Biochemist: The target is the thiamine-binding protein of a Thermoprotei archaeon: MQLGKVLNIVEDGKVVHVSITIIPLGVGTSISHYVAKTVEILEELGYKPIVGPSETSFELRSLEELGKIIRKIHDTIHSMGVQRIITAIMIDDRRDKYQPLEAKVEKVKYLRRTIKRRPLGVI

The starting binder is an antibody Fv with these heavy and light chains: VH: EVQLVESGGGLVQPGGSLRLSCAASGFTFSLGVITWVRQAPGKGLEWIGYIQIFIDTTYYASWAKSRSTISRDTSKNTVYLQMGSLRAEDMAVYYCARLKIRGYAYLDAWGQGTTVTVSS VL: AIRMTQSPSSFSASTGDRVTITCQASESIGKVLSWYQQKPGKAPKLLIYYASTLQSGVPSRFSGSGSGTDFTLTISSLQPEDFATYYCAQDYGSYRSPGVFGGGTKVEIK

Predicted starting complex, target first:
């Protein structure tokens, strides 16, 4: 089976979608500057994170990259005075269809606008 | 101030190889992304590939993938481009540039370029 | 892959002229477009990113506009140092879609 011929971009390497939620402990109720720092680190490393309501999402070429990324983020947040960090990681490794993270977000935005524009009785 | 300085250009024979250096300063090198771009005489700009220095991950244009290697030496703050099987169309000025990401990506600092001439 | 088409490929202008250069993407790229200036024998220099945001140190006579597929670079009053070649570039900023440059627009002295 030649997945690369169907999805030309897939032939250059697979893309894994990762969402992280960083929970710094002992820092009170405001975590926005830790999220902002996480976004800054990811951008400096060469990634394009998308910040959602509960998570920061980005694309990896390979899961082997993830360990270095998380270590860099944790070391940086620790240097900001946080002594304990819980990080939840969700990995979406889809191999049946290539879809970049930006396309996922735009597809949902499009579908939501389409539903709102078609009130009752649209058949 | 971000500074990038290319070196290693010169005259090369067809079928030979090039090995270029990009010395970087003025930013945290270990966290940066360095891109190689070339420009043939009288032609436009052509992307070759880039390296995410901390992760040590490289990406190439499809035409360059089979004969190019981008690498880095963090102890020297230097990125390298090696390209083999050179032809006349590889005659160009080769630039390195820093890829900046602030939501979207752009090349915010460029070196002066180094010229590769392929003999006929 | 996305193709970037610049127009015109070249033109002549006089100091003081208002100059407009266009760039068209083969599919919508939102505002993910940058403009570069290149003088003869020199490296390219970033002018504008995110379609309309001026890079630090770039004179205010330069401006960018557009979204989707159609973008413009405007020089409100051309100066002698502005005679150069201008390139647009799109970039999704990912391993899937590395930077794609337009073919360039050369601004020559009349």

Where do they meet?

Structural biologist: On a surface combining the target's helical residues E43, E44, L45, E65, K68, I69 and K72 with loop residues such as D12, G46, Y47, K48, R61 and Y98, and strand residue E59. Antibody residues are marked heavy or light and numbered sequentially along each chain; all others are the target's. Every structure and binding effect here is inferred by computation, not observed.

Biochemist: Heavy I101, in CDR-H3, rests against E43, G46 and K48. What would you expect from heavy I101->G?

Structural biologist: Expect much weaker binding. The variant has no reliably predicted placement. Glycine removes the side chain and loosens the backbone, so the loop probably loses both packing and shape.

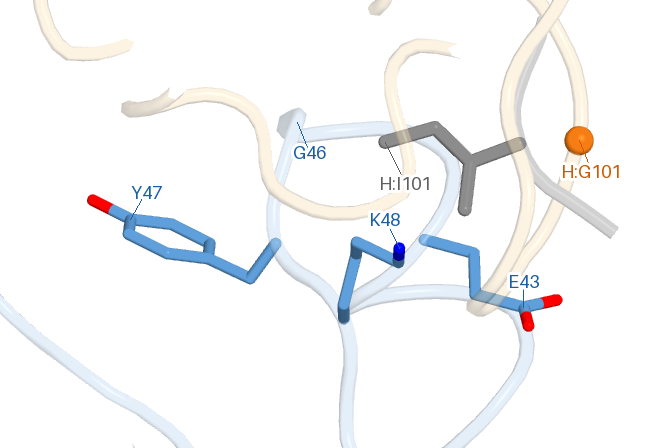
Heavy I101->G on the earlier pose near E43, G46 and K48, with the old side chain gray, the new residue orange and target residues blue. These views use one predicted model apiece and draw its polar contacts as dashes; a bond that most other predictions lack is treated as absent in the text.

Biochemist: Heavy I55, in CDR-H2, lies against Y47, E65 and K68. With heavy I55->G, should we expect improvement?

Structural biologist: No, expect a steep decline. The model cannot settle on a complex, which suggests that nonpolar bulk here helps seat the loop.

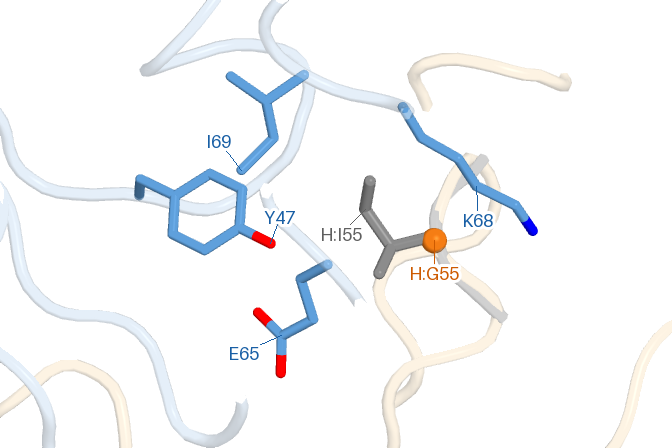
Heavy I55->G on the earlier pose near Y47, E65, K68 and I69.

Biochemist: Light G93, in CDR-L3, just grazes K48. How does light G93->P alter recognition?

Structural biologist: Predicted recognition worsens sharply, with no trustworthy pose. So slight a contact hardly explains that; proline may forbid a backbone shape that glycine allows.

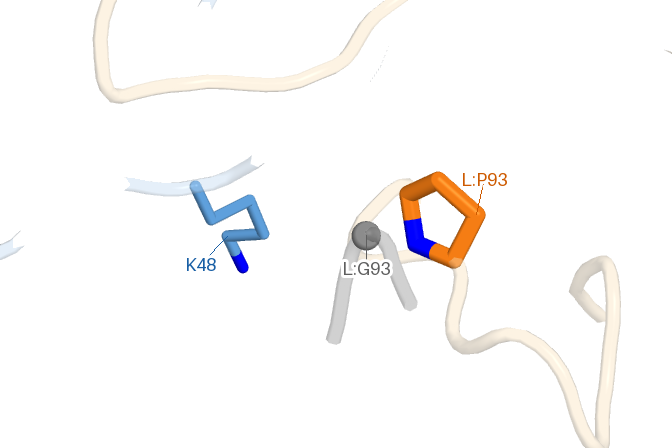
Light G93->P on the earlier pose beside K48.

Biochemist: Heavy L31, in CDR-H1, leans on E44 and K72. What happens to binding with heavy L31->D?

Structural biologist: It is predicted to improve, and this becomes the running best. The pose shifts, and the aspartate forms a salt bridge with K72 while packing against E44 and L45. Pairing with the lysine, which leucine cannot do, apparently outweighs the nearby negative charge of E44.

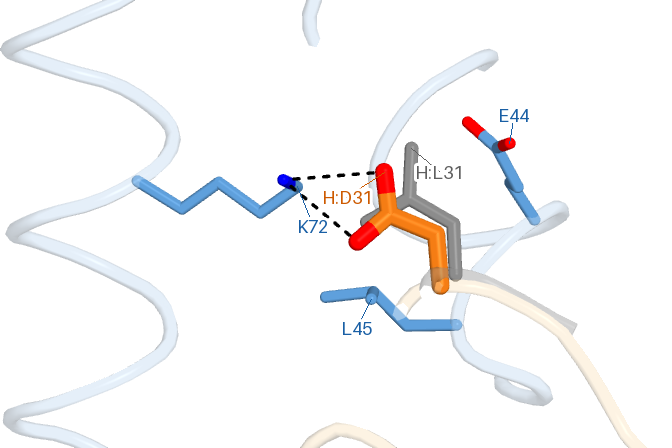
Heavy L31->D with E44, L45 and K72.

Biochemist: Keeping that aspartate, the next step returns to heavy I55, which met Y47, E65 and K68 at the start. What would you expect from heavy I55->V?

Structural biologist: Expect stronger binding, probably, so the running best now carries both edits. Valine packs only against E65, but heavy Q52 gains contact with Y47, while heavy T57 meets R61 and hydrogen-bonds to E65. Shedding one carbon may let these neighbours settle closer.

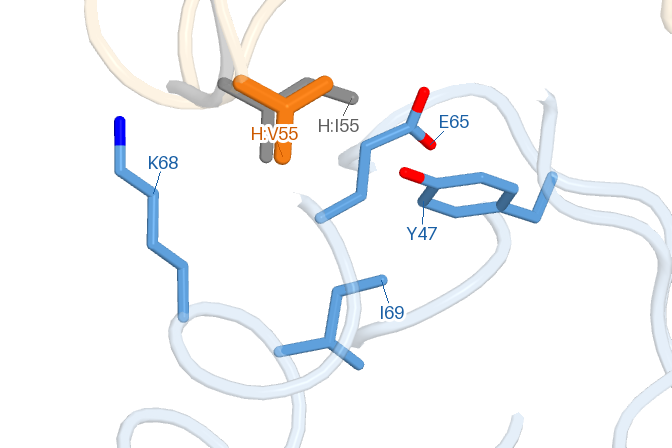
Heavy I55->V with Y47, E65, K68 and I69.

Biochemist: If we swap that valine, resting on E65, through heavy V55->L, should the binder improve?

Structural biologist: No, expect a large decline. Leucine reaches L45, Y47, E65 and K68, with a backbone hydrogen bond to K68. The pose moves, heavy R102 pairs with E44, and heavy D31 loses touch with E44 and L45. Leucine branches farther from the backbone than valine or isoleucine and may push the binder into a poorer fit despite its extra contacts. Valine stays.

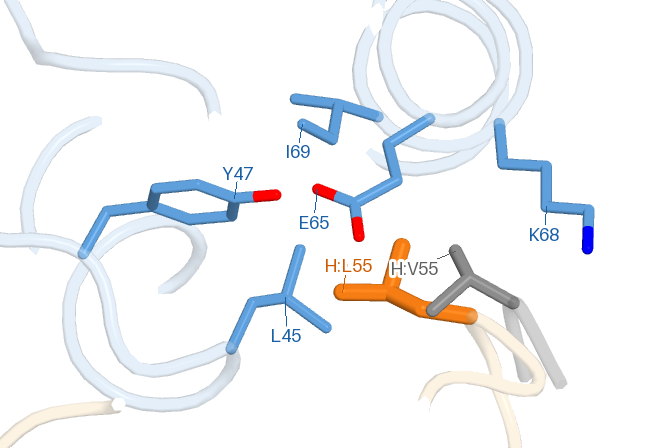
Heavy V55->L near L45, Y47, E65 and K68, with the old binder laid onto the new pose.

Biochemist: In the running best, light Y95 of CDR-L3 packs against Y47, K48 and E59 and hydrogen-bonds to the K48 backbone. How does light Y95->H alter recognition?

Structural biologist: Predicted recognition is essentially unchanged. Histidine gives up Y47 and K48 but touches and hydrogen-bonds to E59, while light R96 picks up P100. The gains seem to offset the losses, and tyrosine stays.

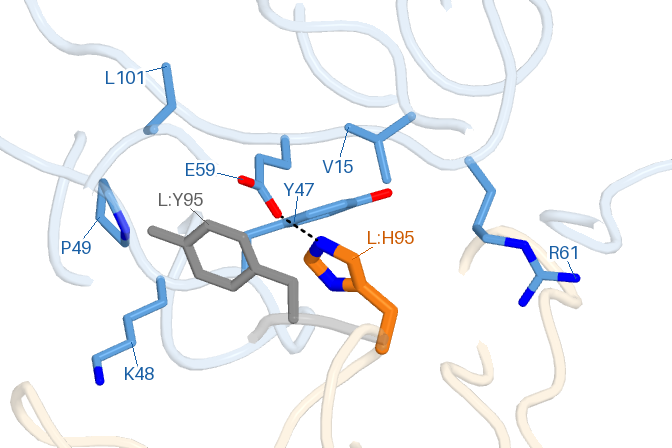
Light Y95->H with Y47, K48 and E59.

Biochemist: Heavy F54, in CDR-H2, sits against L45, K68 and K72. What happens if we go with heavy F54->E?

Structural biologist: Predicted binding gets far weaker, and no convincing complex emerges. Two lysines might seem to invite an acid, but their long hydrocarbon stems, together with L45, probably present a greasy surface that suits a carboxylate poorly.

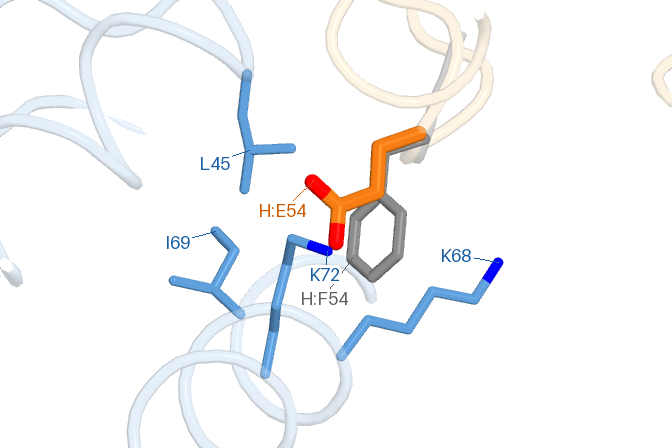
Heavy F54->E on the earlier pose near L45, K68, I69 and K72.

Biochemist: Heavy R102, in CDR-H3, only brushes E43. What would you expect from heavy R102->K?

Structural biologist: Expect roughly unchanged binding. Lysine keeps the positive charge and the same faint contact, so arginine's particular shape seems to matter little. The running best stands.

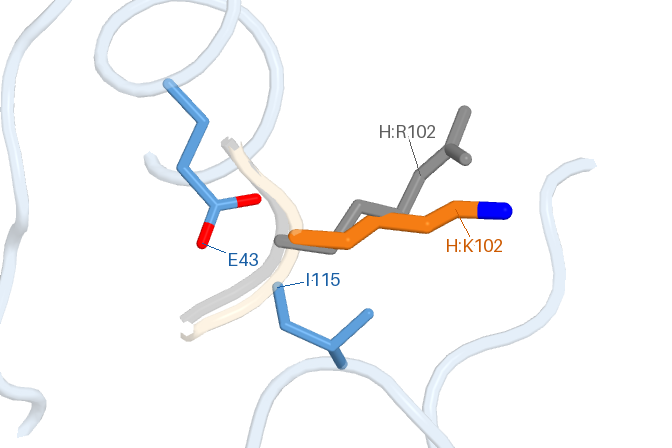
Heavy R102->K near E43 and I115, with the old binder laid onto the new pose.

Biochemist: In the same loop, heavy Y104 makes glancing contact with K48. Should heavy Y104->F improve the binder?

Structural biologist: No, expect no meaningful change. The pose shifts and phenylalanine has no lasting contact with the target, so the hydroxyl probably contributes little. The edit is not carried forward.

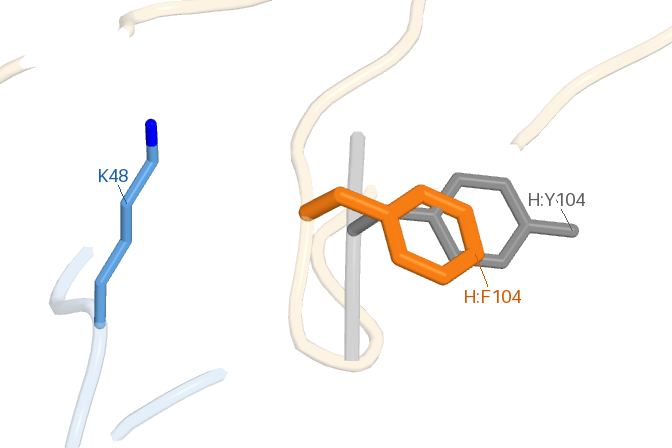
Heavy Y104->F with K48.

Biochemist: Heavy T57, in CDR-H2, packs against R61 and E65 and hydrogen-bonds to E65. How does heavy T57->Q alter recognition?

Structural biologist: Recognition is predicted to worsen greatly, leaving the placement uncertain. Glutamine can also donate hydrogen bonds, but its longer arm may overshoot a partner that threonine's short hydroxyl reaches neatly.

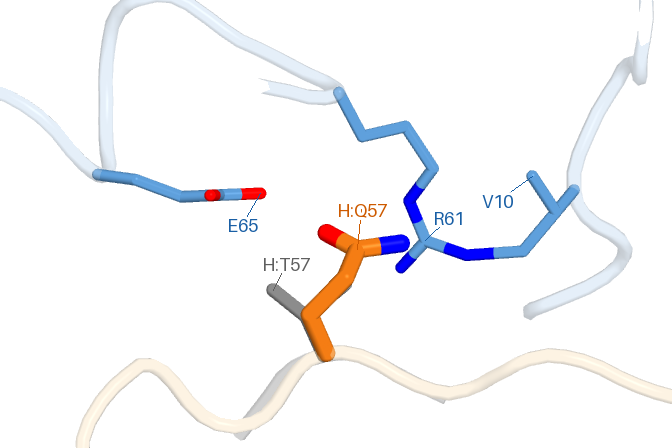
Heavy T57->Q on the earlier pose near V10, R61 and E65.

Biochemist: Back to heavy F54, against L45, K68 and K72. What happens with heavy F54->L?

Structural biologist: Nothing really; predicted binding is about the same. Leucine keeps L45 and K68, loses K72 and adds a backbone hydrogen bond to K68. Elsewhere, light R96 meets V15, and heavy R72 approaches the similarly charged K68. Nonpolar packing seems to suffice without a ring, though phenylalanine stays.

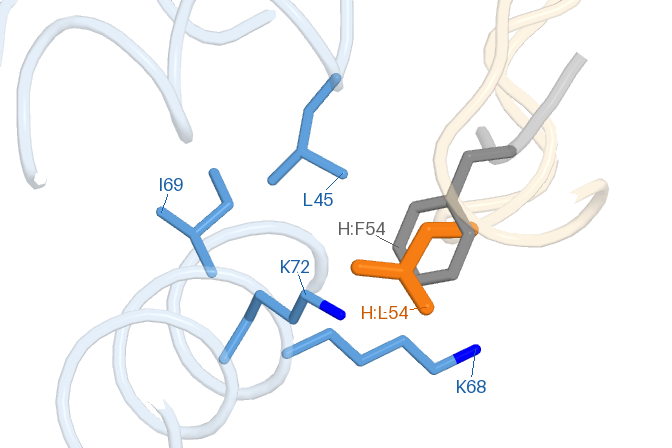
Heavy F54->L with L45, K68, I69 and K72.

Biochemist: And what would you expect from heavy F54->D, replacing the ring on those same residues?

Structural biologist: Expect much weaker binding, with no dependable pose. Aspartate resembles leucine in outline, so charge is the likely trouble, as with glutamate. Having K72 nearby evidently doesn't guarantee that an acid fits.

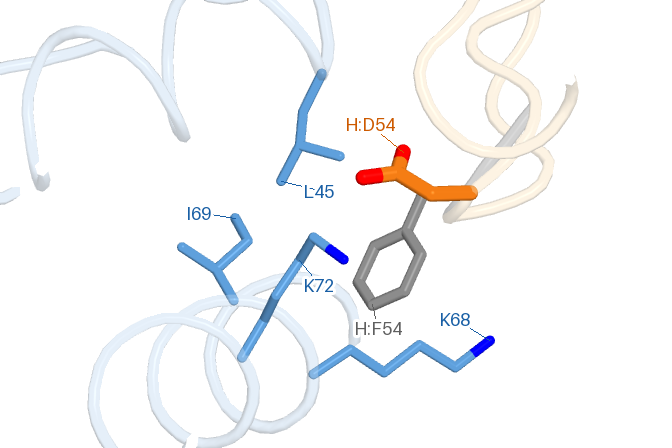
Heavy F54->D on the earlier pose near L45, K68, I69 and K72.

Biochemist: If heavy F54->W puts tryptophan where phenylalanine meets L45 and the lysines, should we expect improvement?

Structural biologist: No, expect a severe decline; the model finds no clear way to dock it. The double ring is probably too large for a spot that accepts phenylalanine or leucine.

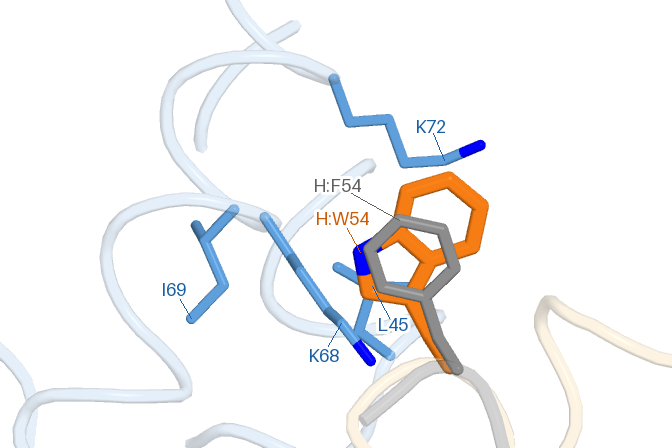
Heavy F54->W on the earlier pose near L45, K68, I69 and K72.

Biochemist: Heavy V33, in CDR-H1, lightly touches E44, L45 and G46. How does heavy V33->S alter recognition?

Structural biologist: Predicted recognition worsens, so valine stays. Serine makes the same slight contacts, but the pose shifts and heavy D31 no longer has E44's charge close by. Those changes don't explain the decline; valine may help support the loops.

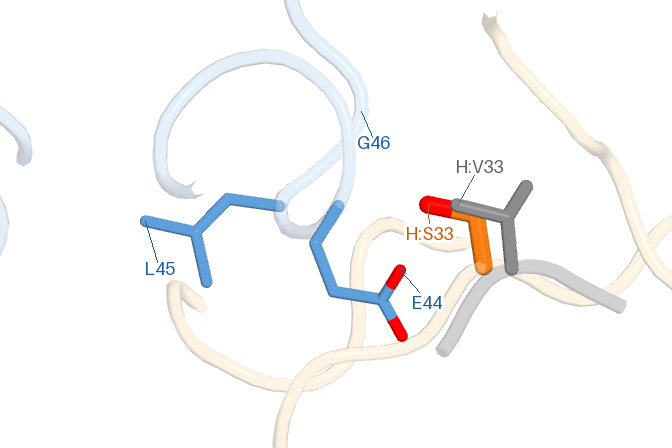
Heavy V33->S with E44, L45 and G46.

Biochemist: Light S94, in CDR-L3, skims Y98. What happens if we go with light S94->G?

Structural biologist: Predicted binding hardly changes. Glycine skims K48 instead, suggesting that this side chain does little at the interface. We keep serine.

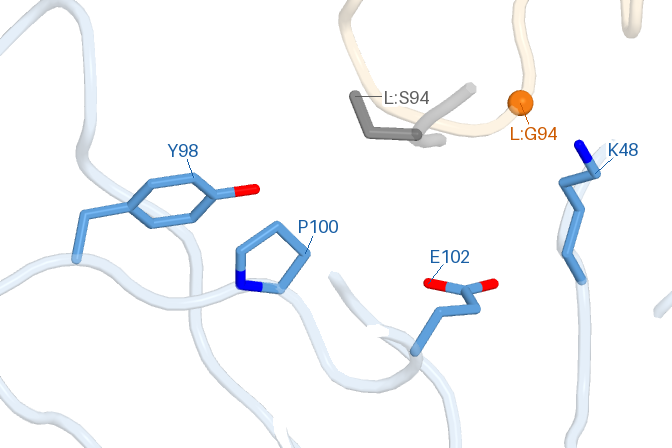
Light S94->G with K48, Y98 and P100.

Biochemist: Heavy V55 still rests on E65. What would you expect from heavy V55->T?

Structural biologist: Expect far weaker binding, and no pose we can rely on. Threonine has nearly valine's shape but trades a methyl for a hydroxyl, so the position probably needs nonpolar character as well as fit.

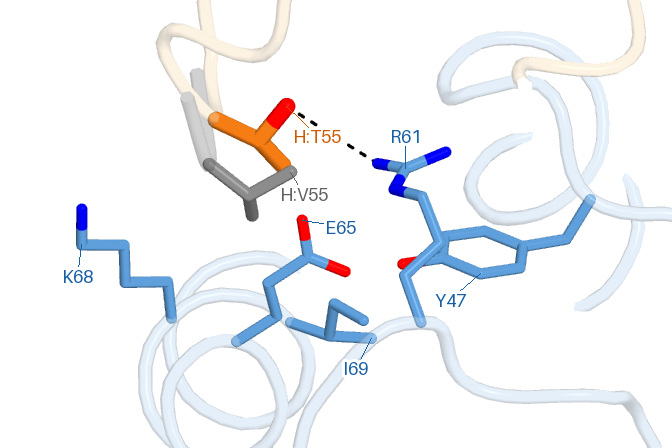
Heavy V55->T on the earlier pose near Y47, E65, K68 and I69.

Biochemist: Which design comes out best overall?

Structural biologist: The one carrying heavy L31->D and heavy I55->V. It is predicted to bind far better than the start, with a confidently modelled interface. Its sequences are: VH: EVQLVESGGGLVQPGGSLRLSCAASGFTFSDGVITWVRQAPGKGLEWIGYIQIFVDTTYYASWAKSRSTISRDTSKNTVYLQMGSLRAEDMAVYYCARLKIRGYAYLDAWGQGTTVTVSS VL: AIRMTQSPSSFSASTGDRVTITCQASESIGKVLSWYQQKPGKAPKLLIYYASTLQSGVPSRFSGSGSGTDFTLTISSLQPEDFATYYCAQDYGSYRSPGVFGGGTKVEIK

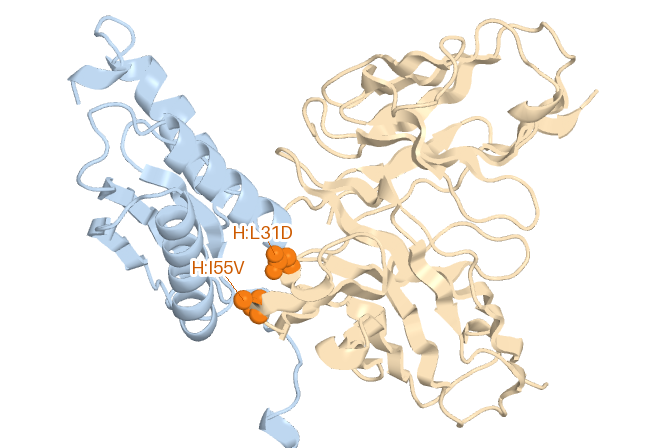
The whole final complex, target pale blue and binder pale orange, with side chains that differ from the start as orange spheres.

Biochemist: So what does this target want from a binder?

Structural biologist: The predictions favor closely sized nonpolar side chains with well-placed polar partners. Heavy 54 wants phenylalanine or leucine against L45 and K68. Heavy 55 wants a nonpolar side chain branched next to the backbone, valine more than isoleucine. Aspartate suits heavy 31, pairing with K72; threonine suits heavy 57, bonding to E65; and isoleucine at heavy 101 covers E43, G46 and K48. Light 95 takes tyrosine or histidine, and conservative or small changes at heavy 102, heavy 104 and light 94 matter little.

The modelled interface also includes salt bridges from heavy K65 to D12 and light D91 to K48, and a hydrogen bond from heavy Q52 to the L45 backbone, though no step tests those residues.

The predictions argue against acids or tryptophan at heavy 54; glycine, leucine or threonine at heavy 55; glutamine at heavy 57; and glycine at heavy 101. They also disfavor serine at heavy 33 and proline at light 93, where even residues with little target contact may shape the fit.